We begin with a nanobody set against a bacterial cupin domain-containing protein, all three CDRs reaching onto a patch of loops and strands. Every structure and outcome here is a computed prediction, and none has been tested in the laboratory.

Here is the target: MADACAFKWFNQTLCQVNGSVVRLGVFEGEYHWHKHDEDDEFFYVMEGTLYIDLEDRVVELLPGQGFVVPRTVVHRTRAPQRTSVLMVENAGIIPTGN

And here is our starting binder: QLQLVESGGGLVQAGGSMRLSCAASGTIDDYRMGWHRQAPGKQRELVARIIADYPKYDDSVKGRFTISRDNTKNTVYLQMNSLKVEDTAVYYCAAVDVYKLKNGDDYAYWGQGTQVTVSS

Predicted starting complex, target first:
């Protein structure tokens, strides 16, 4: 699709486990830099490749790999190609950050 | 190759203020920018750094110094307030492409430095 926005973001809550939710994200492009002051955020790549830009390094996640971004850590996610990601986070998280 | 040129240093009395500027030869949008300083006989140390609009400061300057950036002018600033004699140093601007971060403080580009001297 020639004009499929510079960033595509689909995010759907699949279920809740105790105080956490499991979400499916489908991303393509670069999200904005942000942080979550009260919430850790787990990312697990199902298909594609996710980059998590941190202040001091870039984390690359291939299918079957996961990473927790701890609360207060400034980060940006990038998916050069369409990437599906399982996420686990607090139910009250603000997805765009604090 | 990104070139960085600092300006704004000089002599200032303790308690005073000074603003440093770092002009880049190209776009800095995707760079982590930083200010470092080196006092005589000491190792170069980080003072402040910024990614996007998120600054981080060394404890010795928190509340007194403010790093900021203007991407439309490819310029980074360090506003220094409540200056102390121990802030005397050569101040260096530094940059690293955020796509190339590999662990730690690997800045790829450095300016020539600007002298800041704080007199009592």
């Amino acid at each position: 699709m020639a004009d499929a926005c510079a960033f595509k973001w689909f995010n759907q809550t699949l279920c809740q486990v105790n105080g956490s939710v499991v979400r499916l994200g489908v991303f393509e492009g670069e999200y904005h830099w942000h942080k979550h002051d009260e919430d850790d955020e787990f990312f697990y790549v199902m298909e594609g490749t996710l980059y998590i830009d941190l202040e001091d390094r870039v984390v690359e996640l291939l299918p079957g790999q996961g990473f927790v971004v701890p609360r207060t850590v400034v980060h940006r996610t990038r998916a050069p190609q369409r990437t599906s990601v399982l996420m686990v986070e607090n139910a009250g998280i603000i997805p765009t950050g604090n | 190759q990104l070139q960085l040129v600092e300006s704004g240093g000089g002599l200032v009395q303790a308690g005073g203020s000074m603003r440093l500027s770092c002009a880049a030869s190209g776009t800095i949008d995707d760079y982590r920018m930083g200010w470092h300083r080196q006092a005589p006989g000491k190792q170069r140390e980080l003072v402040a750094r910024i990614i996007a609009d998120y600054p981080k400061y060394d404890d010795s300057v928190k509340g007194r110094f403010t790093i900021s950036r203007d991407n439309t002018k490819n310029t980074v600033y360090l506003q220094m307030n409540s200056l102390k004699v121990e802030d005397t140093a050569v101040y260096y601007c530094a940059a690293v492409d955020v796509y190339k971060l590999k662990n730690g403080d690997d800045y790829a580009y450095w300016g020539q430095g600007t002298q800041v001297t704080v007199s009592s």

We number each chain sequentially, without an antibody scheme. The binder's Ile51, Ala52, Tyr54 and Val98 gather around target Trp33. Target Glu55 forms salt bridges with binder Arg49 and Lys56, and its backbone hydrogen-bonds to binder Arg32. Binder Asp30 pairs with target Arg76, while CDR3 also reaches target Glu30, Asp56, Arg57 and Arg78. We compare each variant with the baseline, the best design so far.

Our first variant combines R32G and Y99H. Arg32, in CDR1, holds the backbone of target Glu55, while Tyr99, in CDR3, hydrogen-bonds to target Glu30 and rests against Arg78. The pair is predicted to weaken binding. No reliable pose emerges, so we can only suspect the loss of those hydrogen bonds.

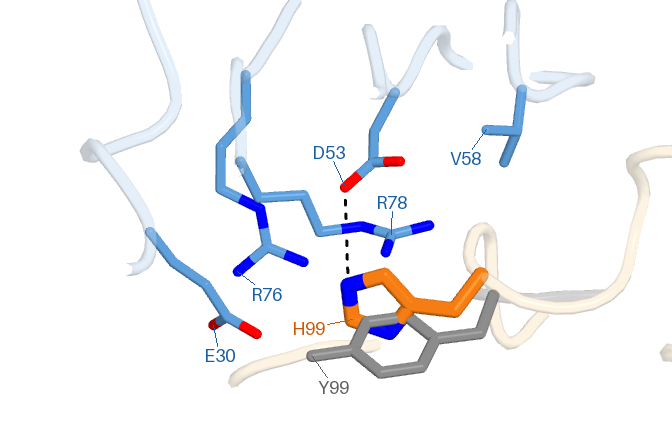
Y99H near target Glu30, Arg76 and Arg78, with the old side chain gray, the new one orange and the target blue. Only one of the repeated predictions is pictured each time, with dashes for its possible hydrogen bonds; the description keeps to bonds found in a majority of the models.

Next comes L101I, where a CDR3 leucine lies against target Asp56 and Arg57. It scores about level with the baseline, and we keep leucine. Isoleucine has the same neighbors and adds a backbone hydrogen bond to target Val58, which apparently brings little net benefit.

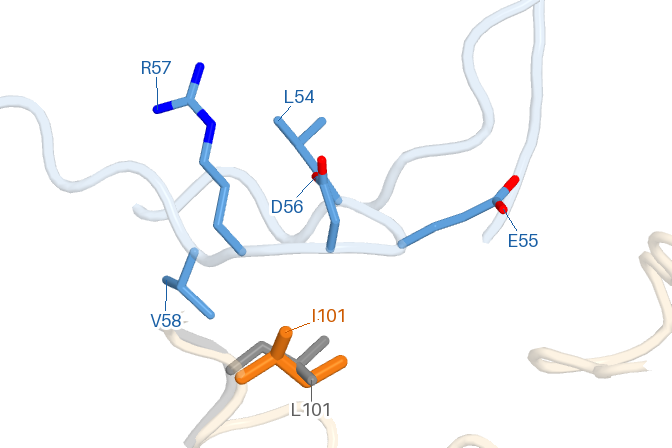
L101I beside target Asp56, Arg57 and Val58.

Further along CDR3, take N103G with G104Y. Asn103 makes a backbone-to-backbone hydrogen bond with target Asp56, which Gly104 only grazes. This variant is strongly favored by the calculation and becomes the baseline. Gly103 preserves the bond, and Tyr104 now lies across target Glu55 and Asp56. The ring probably adds useful packing, and glycine may help the loop turn, but we cannot divide the credit.

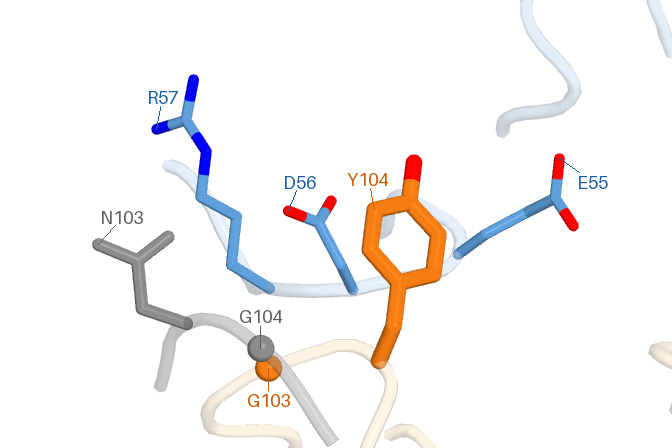
N103G and G104Y beside target Glu55, Asp56 and Arg57.

Now consider L101W. In our new baseline, Leu101 nestles against target Glu55 and Asp56. The mutation is expected to reduce affinity sharply. The binder can no longer be placed with confidence, perhaps because an indole is too bulky for this spot.

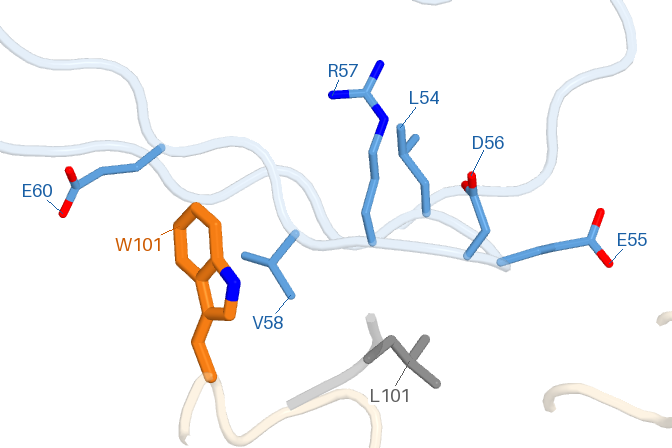
L101W laid onto the baseline pose, near target Glu55, Asp56 and Arg57.

What about Y99R, replacing the tyrosine that meets target Glu30 and Arg78? Predicted binding is essentially unchanged, so tyrosine stays. Arginine still leans on target Arg78 but brings its positive charge near Arg76, while binder Lys56 gains packing against target Glu55. The gains and losses may simply cancel.

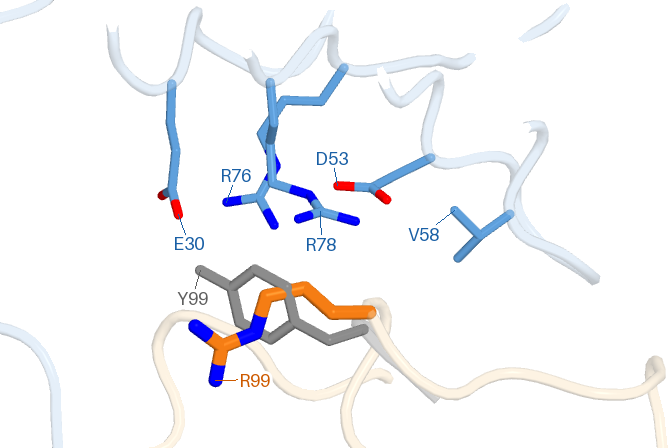
Y99R among target Glu30, Arg76 and Arg78.

We turn to D30S with G103N. Asp30, in CDR1, bridges to target Arg76 while sitting near the like-charged target Glu30, and Gly103 bonds to the backbone of target Asp56. The variant scores far below the baseline and has no dependable pose. Losing the salt bridge, restricting the loop with asparagine, or both could be responsible.

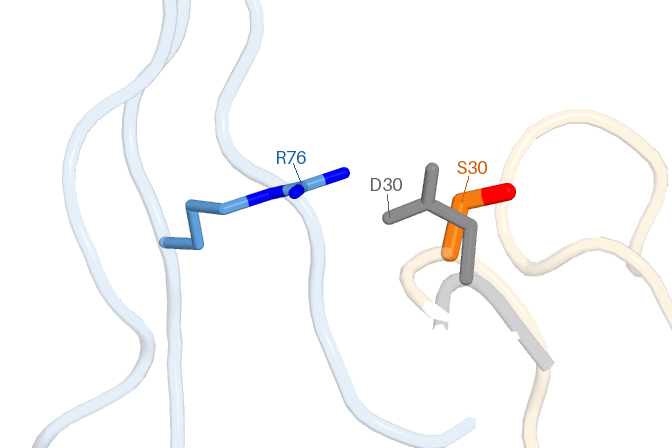
D30S beside target Arg76.

The next pair is A52G and Y104P. Ala52, in CDR2, touches target Trp33, and Tyr104 covers target Glu55 and Asp56. The calculation disfavors the combination. Gly52 hardly reaches the tryptophan, and Pro104 keeps only the contact with Asp56, so thinner packing at both sites is the likely cost.

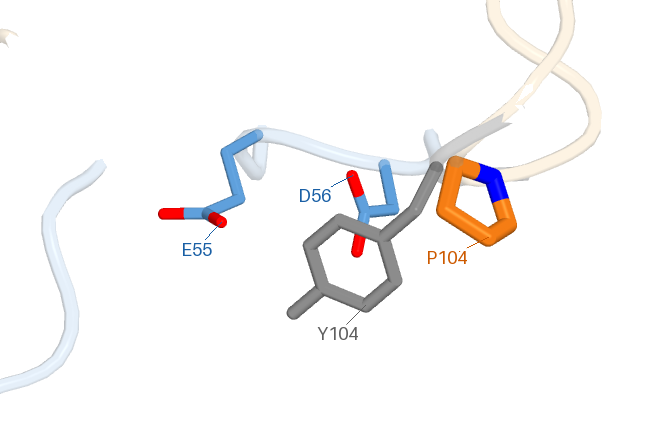
Y104P beside target Glu55 and Asp56.

With V98L, we change the CDR3 valine that sits against target Trp33. This is predicted to weaken binding. Leucine still meets the same ring, so the contacts do not explain the result. Possibly the shorter, beta-branched valine fits more comfortably.

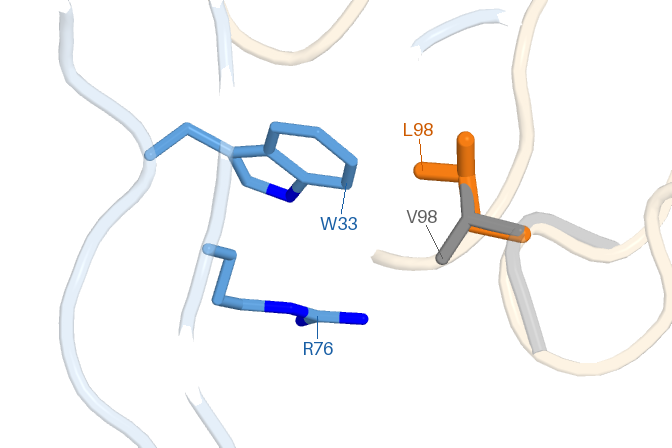
V98L near target Trp33 and Arg76.

Now take Y54A with K102R. Tyr54, in CDR2, spans target Trp33, His34, Lys35 and Val74, whereas Lys102, in CDR3, just brushes target Asp56. Affinity is expected to fall steeply, and no convincing pose appears. Removing that broad aromatic surface is the natural suspect, although the second mutation may contribute.

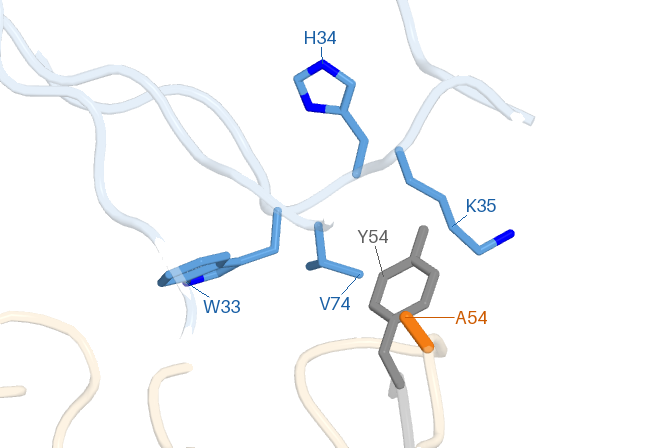
Y54A among target Trp33, His34, Lys35 and Val74.

R32L with Y54F alters that same tyrosine, along with the arginine bonded to the backbone of target Glu55. The calculation strongly disfavors this variant and leaves its placement uncertain. Leucine's side chain cannot donate a hydrogen bond, and phenylalanine lacks the hydroxyl; either loss might matter.

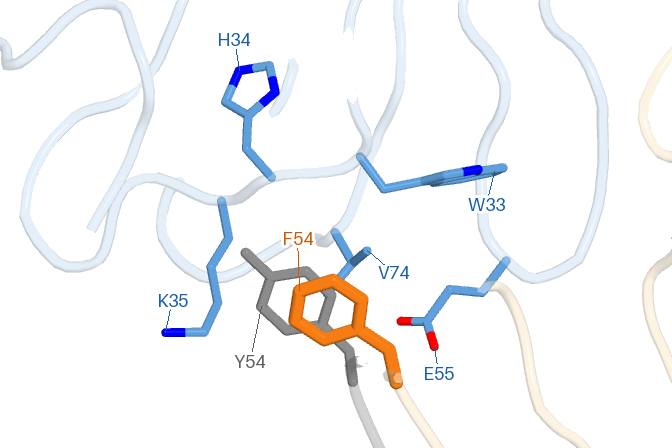
Y54F near target Trp33, His34, Lys35 and Val74.

Next we have I51V and K102H. Ile51, in CDR2, contacts both Trp33 and Glu55 of the target, while Lys102 skims target Asp56. Together they score below the baseline. Both replacements keep the same partners, leaving no obvious explanation, though valine may fill the space less completely.

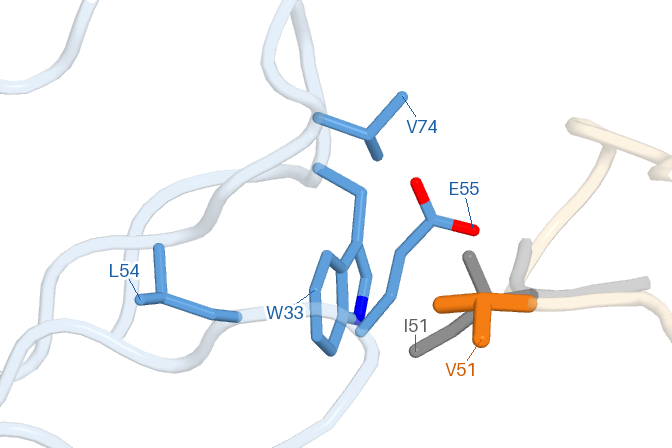
I51V beside target Trp33 and Glu55.

Consider I51L with Y104W, changing the isoleucine against target Trp33 and Glu55 and the tyrosine over target Glu55 and Asp56. These mutations are expected to reduce affinity. Again the partners are unchanged, which suggests that precise shape matters at one or both positions.

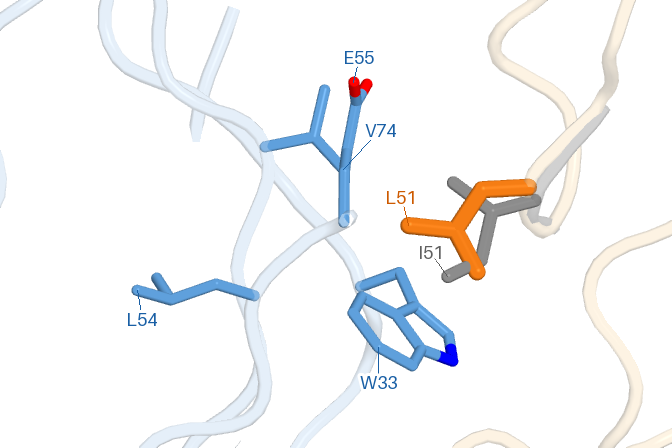
I51L beside target Trp33 and Glu55.

Y99E returns us to the tyrosine that hydrogen-bonds to target Glu30 and rests on Arg78. It is predicted to strengthen binding, and we carry it forward. Glu99 forms salt bridges with target Arg76 and Arg78 and still packs against the latter. That attraction plausibly outweighs repulsion from nearby target Glu30. Remember, though, that arginine was tolerated here, so charge is probably only part of the story.

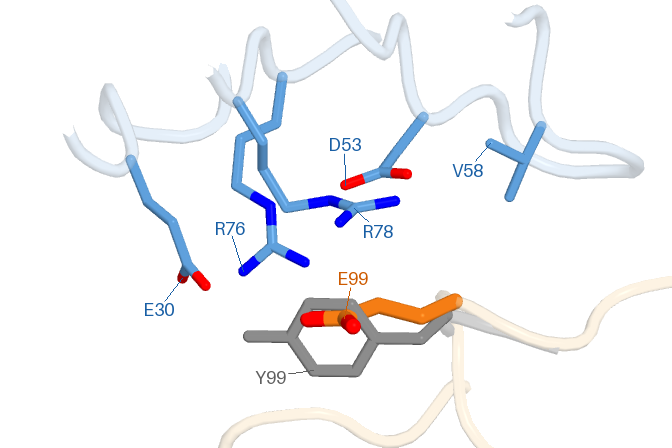
Y99E among target Glu30, Arg76 and Arg78.

On this baseline comes V98L with Y104S, at the valine touching target Trp33 and the tyrosine covering target Glu55 and Asp56. The pair is disfavored by the calculation. Leu98 retains the tryptophan contact, but Ser104 scarcely reaches Asp56. Since V98L was disfavored alone, we cannot tell what losing the ring adds.

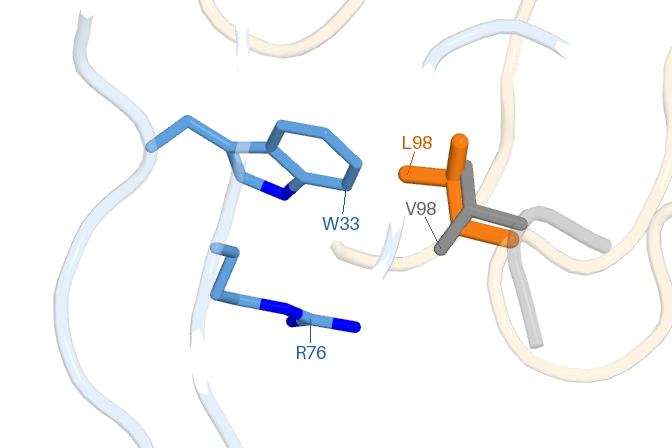
V98L beside target Trp33 and Arg76.

Now pair D53E with L101I. The binder's Asp53, in CDR2, has no lasting target contact, and Leu101 lies along target Glu55, Asp56 and Arg57. This variant scores above the baseline and replaces it. Glu53 lightly brushes target Trp33, and Ile101 keeps leucine's neighbors, so the contacts say little about why. L101I alone was neutral earlier, but the surrounding loop has since changed, and neither mutation can claim the gain.

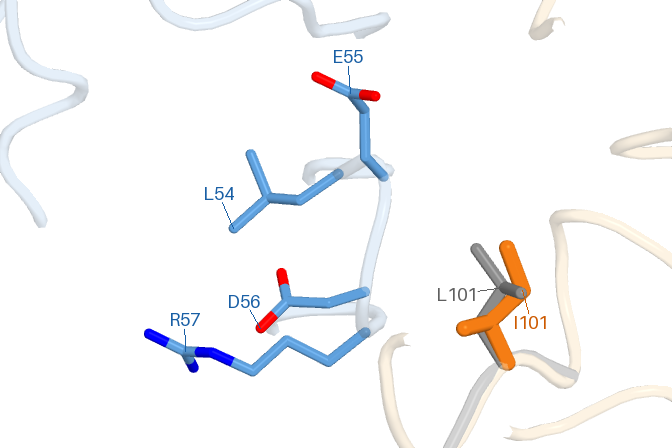
L101I alongside target Glu55, Asp56 and Arg57.

R32N changes only the arginine that bonds to the backbone of target Glu55. It is predicted to weaken binding greatly. Asn32 makes just glancing contact, and the effects spread into CDR3: Ile101 leaves target Glu55, while Gly103 loses its hydrogen bond and Tyr104 its packing with target Asp56. We can infer that arginine's long reach helps seat this whole side of the interface.

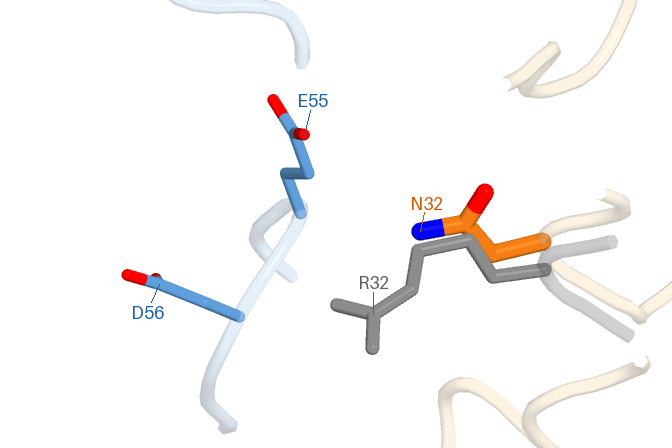
R32N near target Glu55 and Asp56.

Then we have V98E with G103K, at the valine against target Trp33 and the glycine bonded to target Asp56. The result scores far below the baseline. Yet Glu98 packs against Trp33, hydrogen-bonds to it and forms a salt bridge with target Arg76, and Lys103 keeps the backbone bond. Elsewhere, binder Lys56 gains packing on target Glu55, but Glu99 loses target Arg76 and Ile101 loses target Arg57. The adjacent glutamates may compete for one arginine, or lysine may strain the loop.

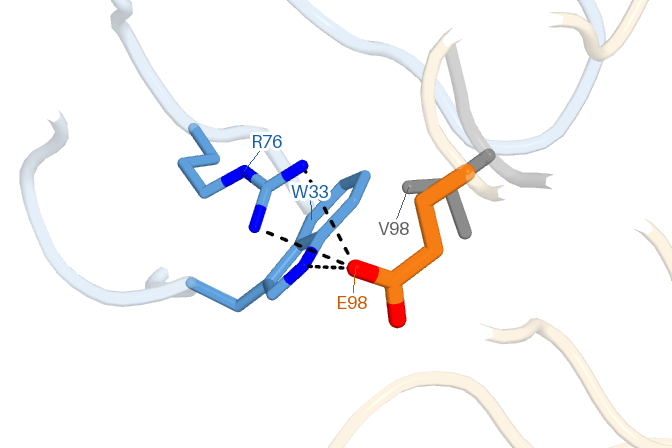
V98E beside target Trp33 and Arg76.

What happens with K56N, at the CDR2 lysine that forms a salt bridge with target Glu55? Expected affinity stays about the same, and we retain lysine. Asparagine makes only faint contact, so the bridge seems dispensable, perhaps because binder Arg49 also pairs with that glutamate.

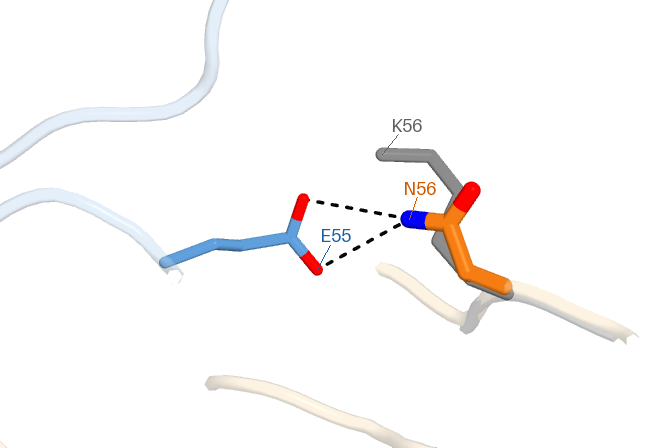
K56N beside target Glu55.

We meet R32L with Y54F again on the current baseline, where Arg32 still holds target Glu55 and Tyr54 spans target Trp33, His34, Lys35 and Val74. The pair is expected to reduce affinity severely. This time we have a pose: Phe54 keeps all those neighbors, while Leu32 hardly reaches Glu55. Together with R32N, that points toward the lost arginine, without clearing Y54F.

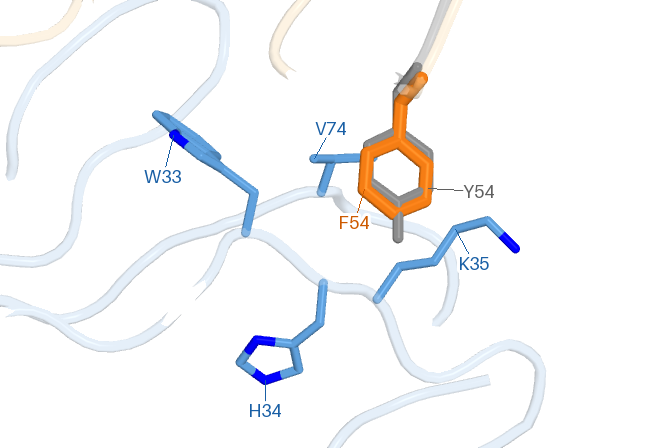
Y54F among target Trp33, His34, Lys35 and Val74.

Our best design therefore carries D53E, Y99E, L101I, N103G and G104Y. It scores far above the start, and its interface is predicted with confidence.

Here is its sequence: QLQLVESGGGLVQAGGSMRLSCAASGTIDDYRMGWHRQAPGKQRELVARIIAEYPKYDDSVKGRFTISRDNTKNTVYLQMNSLKVEDTAVYYCAAVDVEKIKGYDDYAYWGQGTQVTVSS

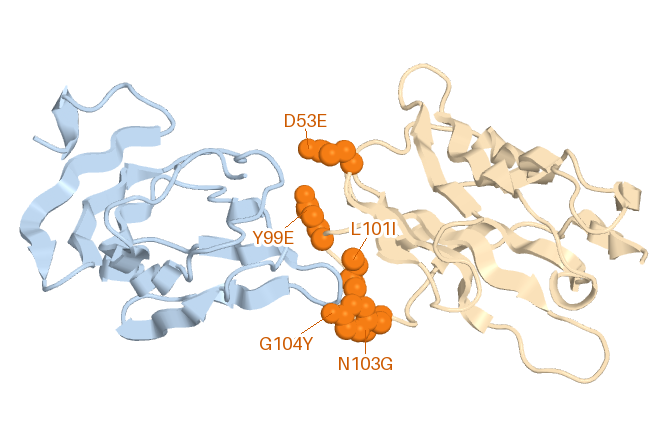
The final complex, with the target pale blue, the binder pale orange and the side chains that differ from the start as orange spheres.

So what does this target want from a binder? Above all, the predictions favor a firm hold on its loop from Glu55 to Arg57. That means arginine at binder position 32, reaching the backbone, since every variant that removed it was disfavored. It also means a medium aliphatic side chain at 101, and glycine at 103 paired with tyrosine at 104. Binder Arg49 supplies a salt bridge that was never varied, while the one from Lys56 appears optional.

Around target Trp33, the predictions favor keeping the binder's snug hydrophobic set of Ile51, Ala52, Tyr54 and Val98, though only the valine was varied alone. Facing target Arg76 and Arg78, they favor acidic side chains: glutamate at binder position 99 and, less certainly, aspartate at 30.

They argue against tryptophan at 101 and leucine at 98 and, on the evidence of paired mutations, against glutamate at 98, replacing Gly103, or stripping the rings from 54 and 104. On this surface, a new contact seems to help only when the surrounding ones stay in place.